Substitutions in a minibinder against a Chloroflexota FMN reductase-like protein

The starting design was a 70-residue minibinder that laid its first strand along the NADPH-dependent FMN reductase-like domain-containing protein from Chloroflexota, with its second strand and first helix adding contacts. All structures and binding effects described here came from computation rather than experiment.

Target sequence: MNKTVNIIGLAGSLRRGSLTKILLETARDVSPESMSVTIFPLHEIPIYNNDVEVEDGFPDAVAAMRDAIKEADGLILGTPEYNGSLSGAMKNAIDWASREGLLGKVPVVTIGGSPGALGATKAQEHLRQICLHLGMYVLPRPTIAVPQLPKKVEDGVLTDETTRQFIKQQMETFYDWVVRLKD

Starting design: GLTLDDFNINLMELDDGTVHFVFEDKNGKKYDLKVKTDDYDEYESLAERAVDYIAEEGDDPAAIEEYLNQ

The predicted pose of the binder on its target:
């Protein structure tokens, strides 16, 4: 029998019509049946401020995100490429989620796309370096950068078959990664 | 001539230092290419070289793959 795992996806783009969120929805849809992916919205996560944490503790949305991560078996982190790097929203979420050692030894995989030919490769490299710094268990391969991402989305759905097949392969490998690291 | 925009492009990095490039032209023909490289800064150049080969030499995926791996 296949072990069931629960994964939290975080999308580093907050705008309506977020293509990064669509990538995570695709990952959810093509994941193995034994892997359940839930996308946690970052819209209510405030900018990290140590004074807030010290004086008031974790804001409600931050506490909810941290609880979701704590209960999960792993993370999918999706980021656009803003200014040659990961988005501020993604970095900010990590700044809150990393507090009190929560992210240590958590299995993680990244995904990203862009309008250009490279598909957010630099953003993902920077994000993986952050994950390694925090002691997370980063899936090293396969990595997927989705080029020409806007052209691959129709009516809010990623329709490009090759992209879907690549994401499916990555999700299957990530499932095996998470299962192996639990045992 | 042909440019990257004339193709639907996908890539995935594999364990052994291989990049799996899949190009699809307007007619639905797929070019499924596996290229050894460990430098992601070269991906766009490799994609451009593939397109240039298709435009100038021919559209045989095996020939393109061999060319890119030289």
């Amino acid at each position: 029998m296949n072990k069931t795992v629960n994964i939290i996806g975080l999308a580093g783009s907050l705008r309506r019509g977020s293509l990064t969120k669509i990538l995570l929805e695709t990952a959810r849809d093509v994941s193995p049946e034994s892997m359940s992916v839930t996308i946690f919205p970052l819209h209510e996560i405030p900018i990290y401020n140590n004074d807030v944490e010290v004086e008031d503790g974790f804001p409600d949305a931050v506490a909810a995100m941290r609880d979701a991560i704590k209960e999960a078996d792993g993370l999918i982190l999706g980021t656009p490429e803003y200014n040659g790097s990961l988005s501020g929203a993604m970095k900010n979420a990590i700044d809150w989620a990393s507090r009190e050692g929560l992210l240590g030894k958590v299995p993680v995989v990244t995904i990203g796309g862009s309008p250009g030919a490279l598909g957010a490769t630099k953003a993902q490299e920077h994000l993986r370096q952050i994950c390694l710094h925090l002691g997370m268990y980063v899936l090293p391969r396969p990595t997927i950068a989705v080029p020409q991402l806007p052209k691959k989305v129709e009516d809010g759905v990623l329709t490009d078959e090759t992209t879907r097949q690549f994401i499916k392969q990555q999700m299957e490998t990530f499932y095996d990664w998470v299962v192996r690291l639990k045992d | 001539g042909l440019t990257l925009d004339d193709f639907n492009i996908n890539l995935m990095e594999l364990d052994d230092g291989t990049v799996h490039f899949v190009f699809e032209d307007k007619n639905g023909k797929k070019y499924d290419l596996k290229v050894k490289t460990d430098d992601y800064d070269e991906y766009e150049s490799l994609a451009e070289r593939a397109v240039d080969y298709i435009a100038e030499e021919g559209d045989d995926p095996a020939a393109i793959e061999e060319y890119l791996n030289q």

Binder residues Phe7 to Glu13 formed hydrogen bonds with target Thr143, Gln148, Lys152, Asp160 and Thr163. Binder Asn10, Met12, His20 and Val22 gathered around target Phe166, while the binder helix rested against target Ala117, Lys122 and Glu125. Throughout, residues numbered above 100 belong to the target and the rest to the binder. Each design was made from the template, the best design up to that point.

N10V/M12V changed the first strand, where Asn10 hydrogen-bonded to Lys152, Asp160 and Thr163, and Met12 lay against Pro142, Ile144 and Phe166. The pair was predicted to destabilize the complex severely, and no reliable binding mode emerged. Valine has neither the amide of asparagine nor the reach of methionine, so either loss could have been responsible.

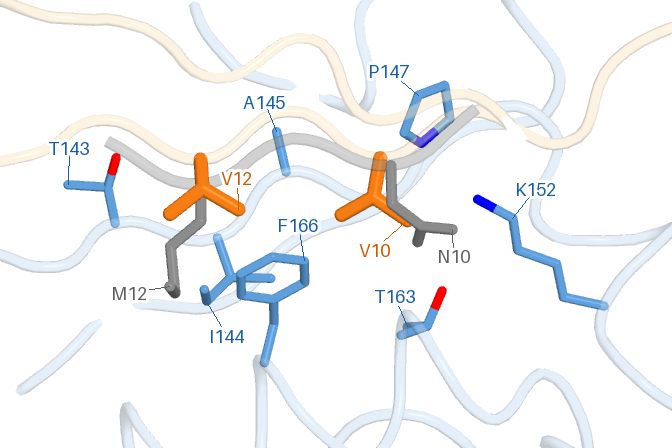
N10V/M12V, with old side chains in gray, new ones in orange, and target residues including Lys152, Thr163 and Phe166 in blue. Each close-up shows one of several predicted models, with close polar atoms joined by dashes; a bond that most other predictions lack is treated as absent in the text.

M12T/L14Y replaced the same methionine along with Leu14, which only grazed Arg141. A large destabilization was predicted, and the binder could not be placed with confidence. Both designs that shortened Met12 fared badly, suggesting a need for a long nonpolar side chain near Phe166, although neither isolated it.

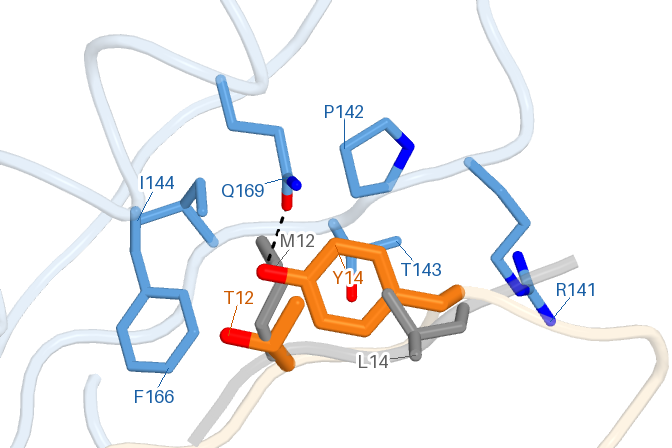
M12T/L14Y beside target Arg141, Pro142, Ile144 and Phe166.

N8D/E44L altered Asn8, a hydrogen-bond partner of Asp160, and helix residue Glu44, which leaned on Ala117. The complex was predicted to be far less stable, with an uncertain arrangement. Repulsion between Asp8 and Asp160 was a plausible cause, but Leu44 may have contributed.

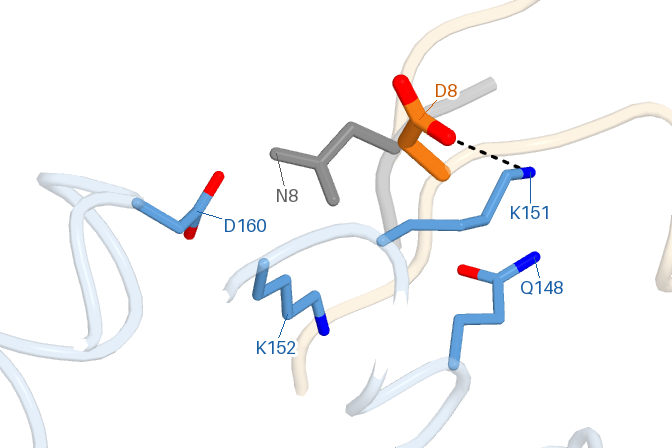
N8D with target Gln148, Lys151, Lys152 and Asp160.

E13V/L14H changed the peripheral Leu14 and its neighbor Glu13, which touched Arg141, hydrogen-bonded to Thr143 and sat near the like-charged Glu125. Predicted stability hardly moved, and the template was kept. Val13 preserved the main-chain pairing with Thr143 and the Arg141 contact, while His14 brushed Arg141 and Gln169. Relief of charge repulsion may have offset the lost side-chain hydrogen bond.

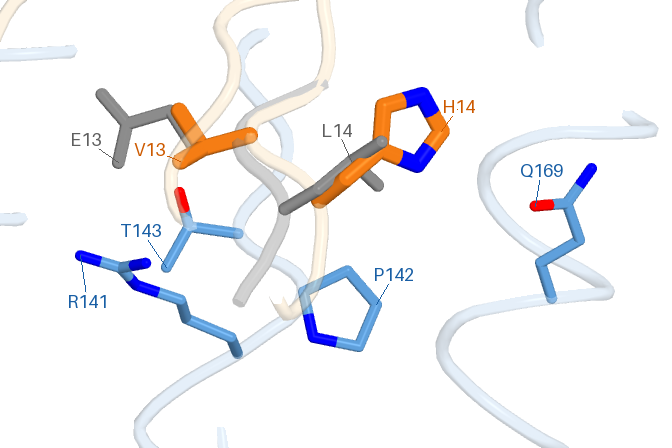
E13V/L14H with target Arg141, Pro142, Thr143 and Gln169.

N10Q/E13L lengthened the amide that bonded to Lys152, Asp160 and Thr163 and replaced the glutamate beside Thr143. The pair was predicted to be about neutral and was not adopted. Gln10 traded Asp160 for the backbone of Ala145, and Leu13 kept the main-chain pairing. Met12 reached Gln169, but Tyr40 left Lys122 and Glu125. Retaining an amide probably preserved enough of the polar network at position 10.

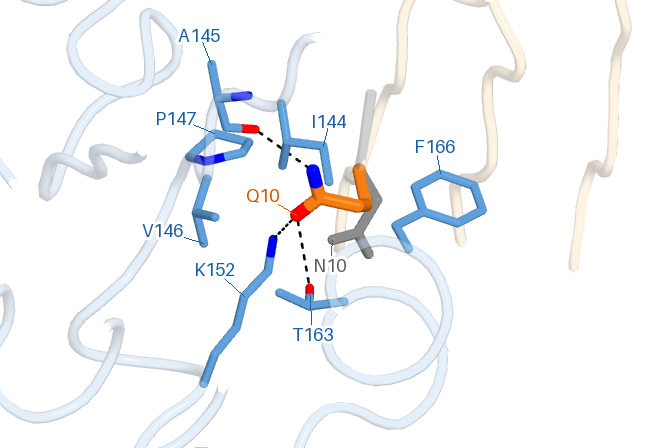
N10Q among target Ala145, Lys152, Thr163 and Phe166.

D15P/D16G replaced Asp15, which met Arg141 at the end of the first strand, and Asp16, a loop residue with no lasting target contact. These substitutions were predicted to stabilize the complex and entered the template. Pro15 still lay against Arg141, and Glu13 gained a salt bridge to Arg128. Proline followed by glycine often favors a turn, which may have settled the strand end.

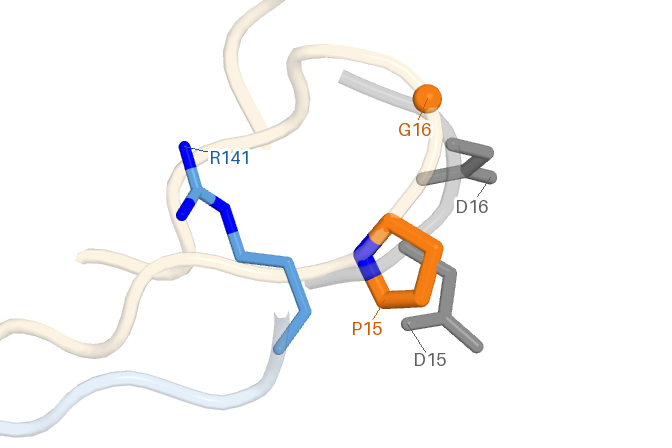
D15P/D16G near target Arg141.

L11Y/E57Y placed tyrosines at Leu11, which contacted Ala145 and Pro147, and at Glu57, a helix position off the interface. The prediction was a less stable complex, so both were discarded. Tyr11 held Pro147 but lost Ala145, Tyr57 found no steady partner, and the Glu13 salt bridge moved from Arg128 to Arg141. The cost could have come from the shifted contacts or from an effect of Tyr57 on the binder itself.

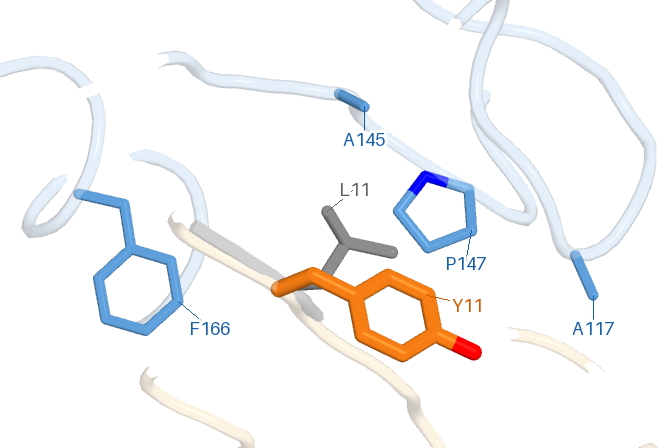
L11Y with target Ala117, Ala145, Pro147 and Phe166.

A47M lengthened a helix residue that had made no persistent contact with the target. It was predicted to stabilize the complex and was carried forward. Met47 reached Ala117, so the gain probably came from covering a nonpolar spot on the target loop that alanine was too short to meet.

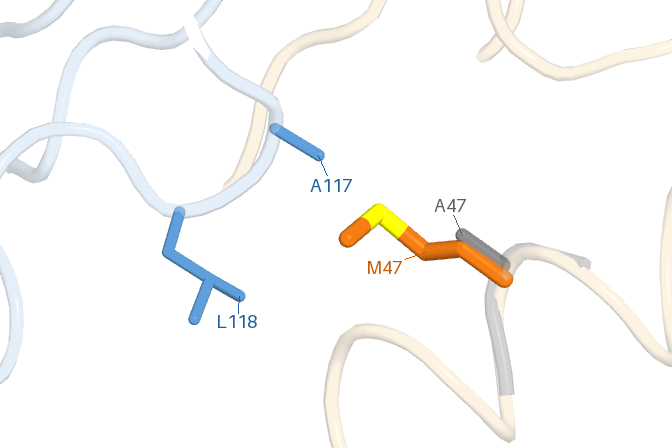
A47M opposite target Ala117 and Leu118.

H20Q exchanged the second-strand histidine resting on Phe166. Computed stability was essentially unchanged, and His20 stayed. Gln20 met the same ring, suggesting that this contact did not require an aromatic partner.

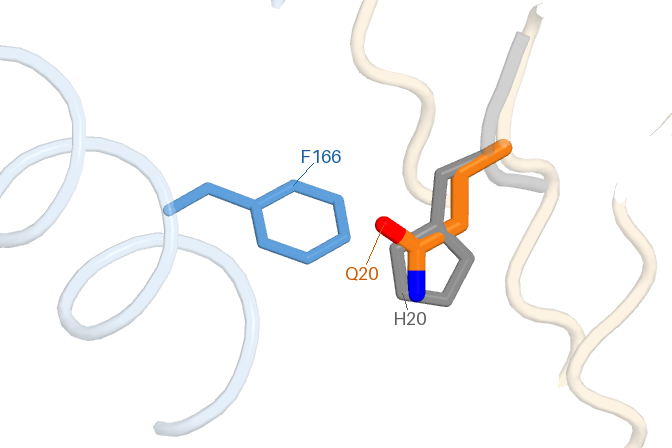
H20Q next to target Phe166.

F7D changed the loop residue whose contact with Gln148 was a backbone hydrogen bond. It was predicted to destabilize the complex greatly, leaving no dependable binding geometry. That bond alone did not explain the result. The phenyl ring may have supported the binder's own structure, or a charge may have been poorly tolerated there.

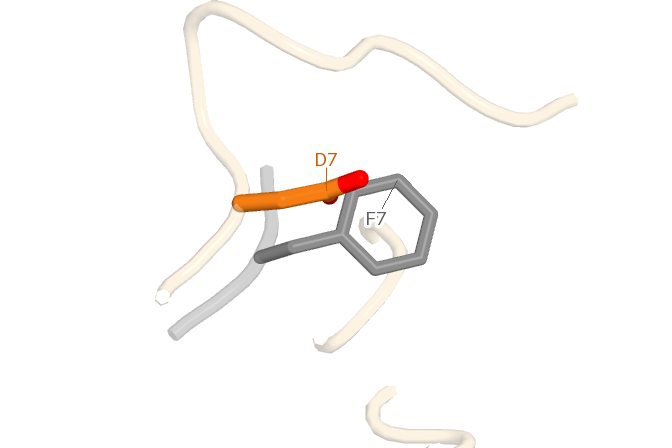
F7D, with no target residue close enough to be drawn.

L11Y/H20R combined tyrosine in place of the leucine on Ala145 and Pro147 with arginine in place of the histidine on Phe166. Together they were predicted to stabilize the complex, and this design became the template. Tyr11 kept both contacts, lay against Leu118 and hydrogen-bonded to its backbone, while Arg20 stayed on Phe166. Ile9 and Glu44 gained contact with Ala117, and Glu13 lost its Arg128 salt bridge but added a backbone hydrogen bond with Thr143. Tyrosine's ring and hydroxyl seemed to bridge the target strand and loop. Because the earlier Tyr11 design differed in both template and accompanying substitution, the gain could not be assigned to either residue alone.

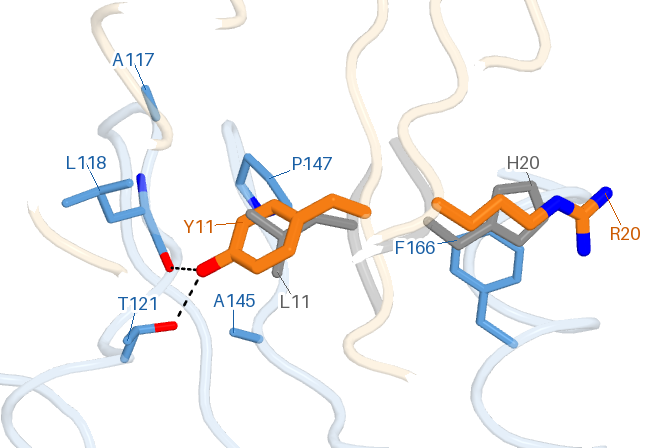
L11Y/H20R with target Leu118, Ala145, Pro147 and Phe166.

I9F/Y11M replaced Ile9, which contacted Ala117, Pro147 and Gln148, and the tyrosine bonded to Leu118. Predicted stability fell, and the template stood. Phe9 reproduced the isoleucine contacts, but Met11 merely touched Leu118, and Glu13 lost its added bond to Thr143. Losing the tyrosine bridge was a likely cost, possibly compounded by the bulk of Phe9.

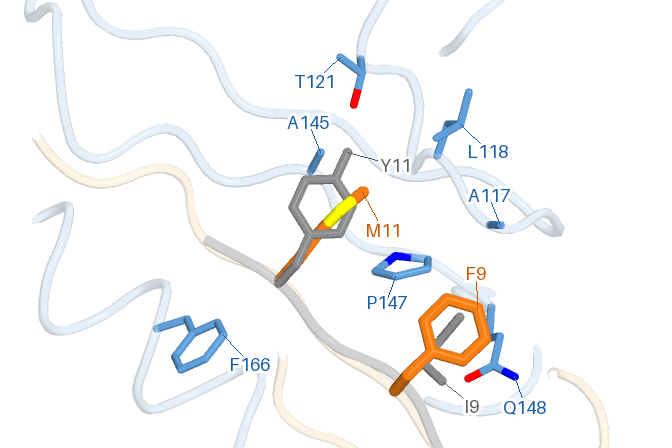
I9F/Y11M with target Ala117, Leu118, Ala145, Pro147 and Gln148.

E13I/R20M put nonpolar residues in place of the glutamate bonded to Thr143 and the arginine on Phe166. The pair was predicted to destabilize the complex and was dropped. Ile13 bonded to Thr143 only through the main-chain pairing, and Met20 scarcely reached Phe166. Either weakened contact could have mattered.

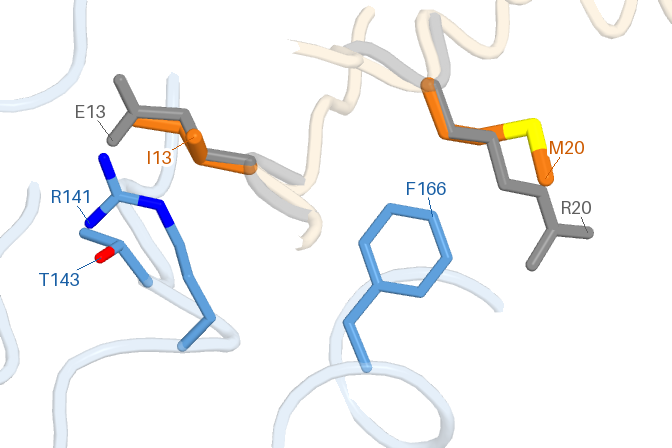
E13I/R20M with target Arg141, Thr143 and Phe166.

L14A trimmed a leucine that only skimmed Arg141 and Pro142. Destabilization was predicted, so leucine was retained. Ala14 still grazed Arg141, but Glu13 lost its added backbone bond to Thr143. A larger side chain at position 14 may have helped hold the strand in place.

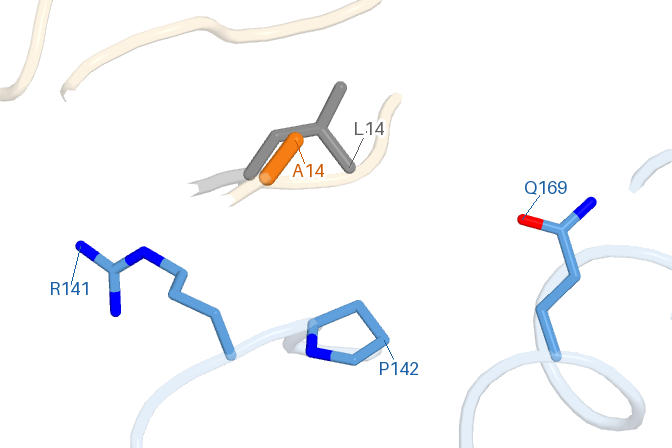
L14A near target Arg141, Pro142 and Gln169.

I9W enlarged the residue lying against Ala117, Pro147 and Gln148. The modelled complex was less stable, and Ile9 remained. Trp9 kept those contacts and the backbone bonds to Gln148 and Lys152, but Met47 lost Ala117. Together with the Phe9 design, this suggested that aromatic bulk crowded the site.

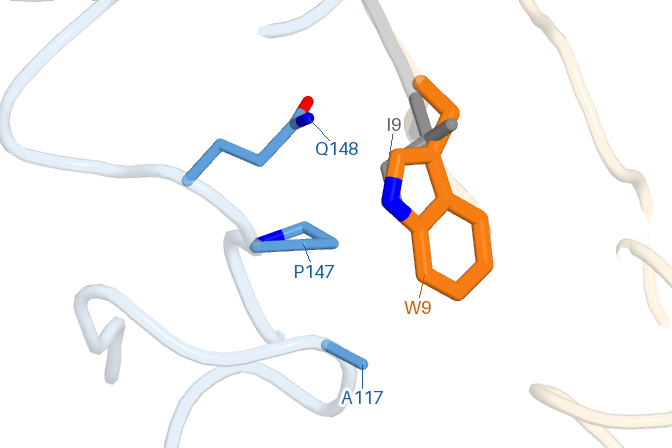
I9W with target Ala117, Pro147 and Gln148.

N8R/E13Q changed the hydrogen-bond partners of Asp160 and Thr143, respectively. It was predicted to destabilize the complex and was set aside. Arg8 formed a salt bridge with Asp160 and bonded to the Lys151 backbone, while Gln13 kept the glutamate's contacts except the added backbone bond. That loss may have outweighed the new ion pair, though arginine could have carried its own cost.

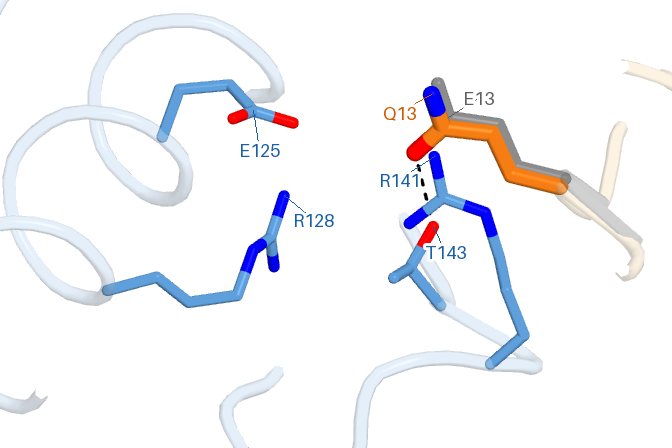
E13Q with target Glu125, Arg128, Arg141 and Thr143.

E13H changed only the glutamate lying against Arg141 and Thr143. Lower stability was predicted, leaving the template unchanged. His13 hydrogen-bonded to Arg141 but held Thr143 only through the main chain. Glutamate's fuller bonding to Thr143 in this template may explain why replacing it now appeared costly, whereas the earlier Val13 and Leu13 designs had been neutral.

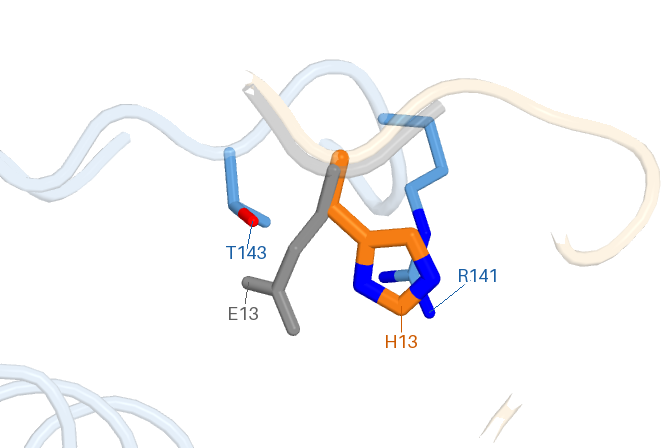
E13H beside target Arg141 and Thr143.

D5P/L14K altered two marginal residues, loop Asp5 near Gln148 and Lys151, and Leu14 near Arg141 and Pro142. The pair was predicted to destabilize the complex strongly and was not kept. Pro5 gained a backbone hydrogen bond with Lys151, Lys14 grazed Arg141, and Glu13 again lost its added bond. These small shifts did not account for so large an effect. Repulsion between Lys14 and Arg141, or loop strain from proline, may have contributed.

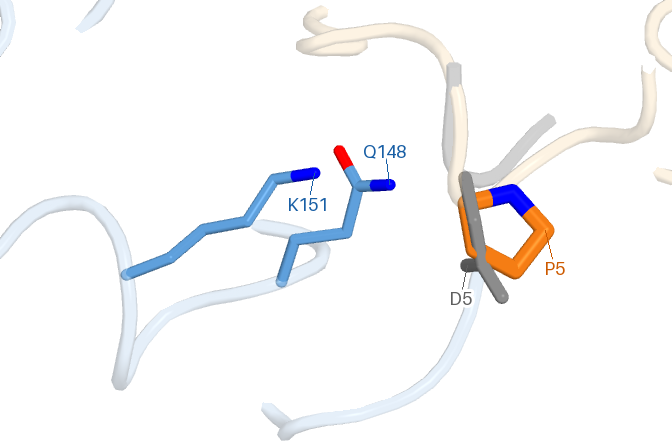
D5P near target Gln148 and Lys151.

The best design overall carried L11Y/D15P/D16G/H20R/A47M. It was predicted to form a far more stable complex than the starting design, with a confidently modelled interface.

Final design: GLTLDDFNINYMELPGGTVRFVFEDKNGKKYDLKVKTDDYDEYESLMERAVDYIAEEGDDPAAIEEYLNQ

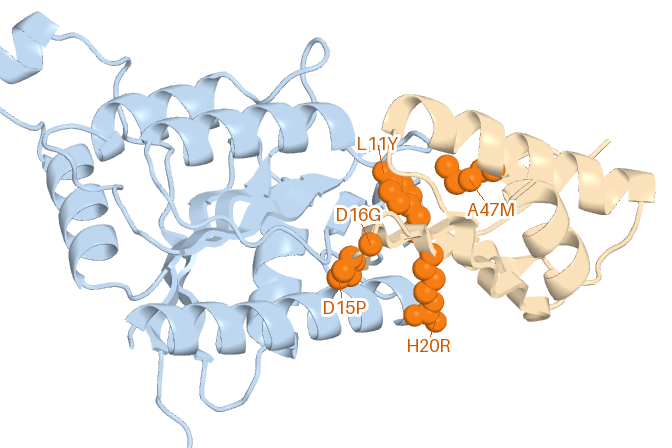
The whole final complex, with the target in pale blue, the binder in pale orange and the side chains that differ from the start as orange spheres.

For this target, the predictions favored a binder strand held by backbone hydrogen bonds to Thr143, Gln148 and Lys152. Along it they favored amides at positions 8 and 10 facing the region around Asp160, isoleucine at 9, a tyrosine at 11 able to reach the Leu118 backbone, and, once that tyrosine was in place, glutamate at 13. Target Phe166 was covered by Asn10, Met12, Val22 and position 20, where histidine and glutamine were interchangeable and arginine accompanied a gain. Proline and glycine at 15 and 16 were favored as a pair, as was a methionine at 47 long enough to reach Ala117.

The predictions argued against aspartate at 7, tryptophan at 9, histidine at 13 and alanine at 14. Less directly, from paired substitutions, they also disfavored shortening Met12, removing the amide at 10, and placing like charges beside target Asp160 or Arg141.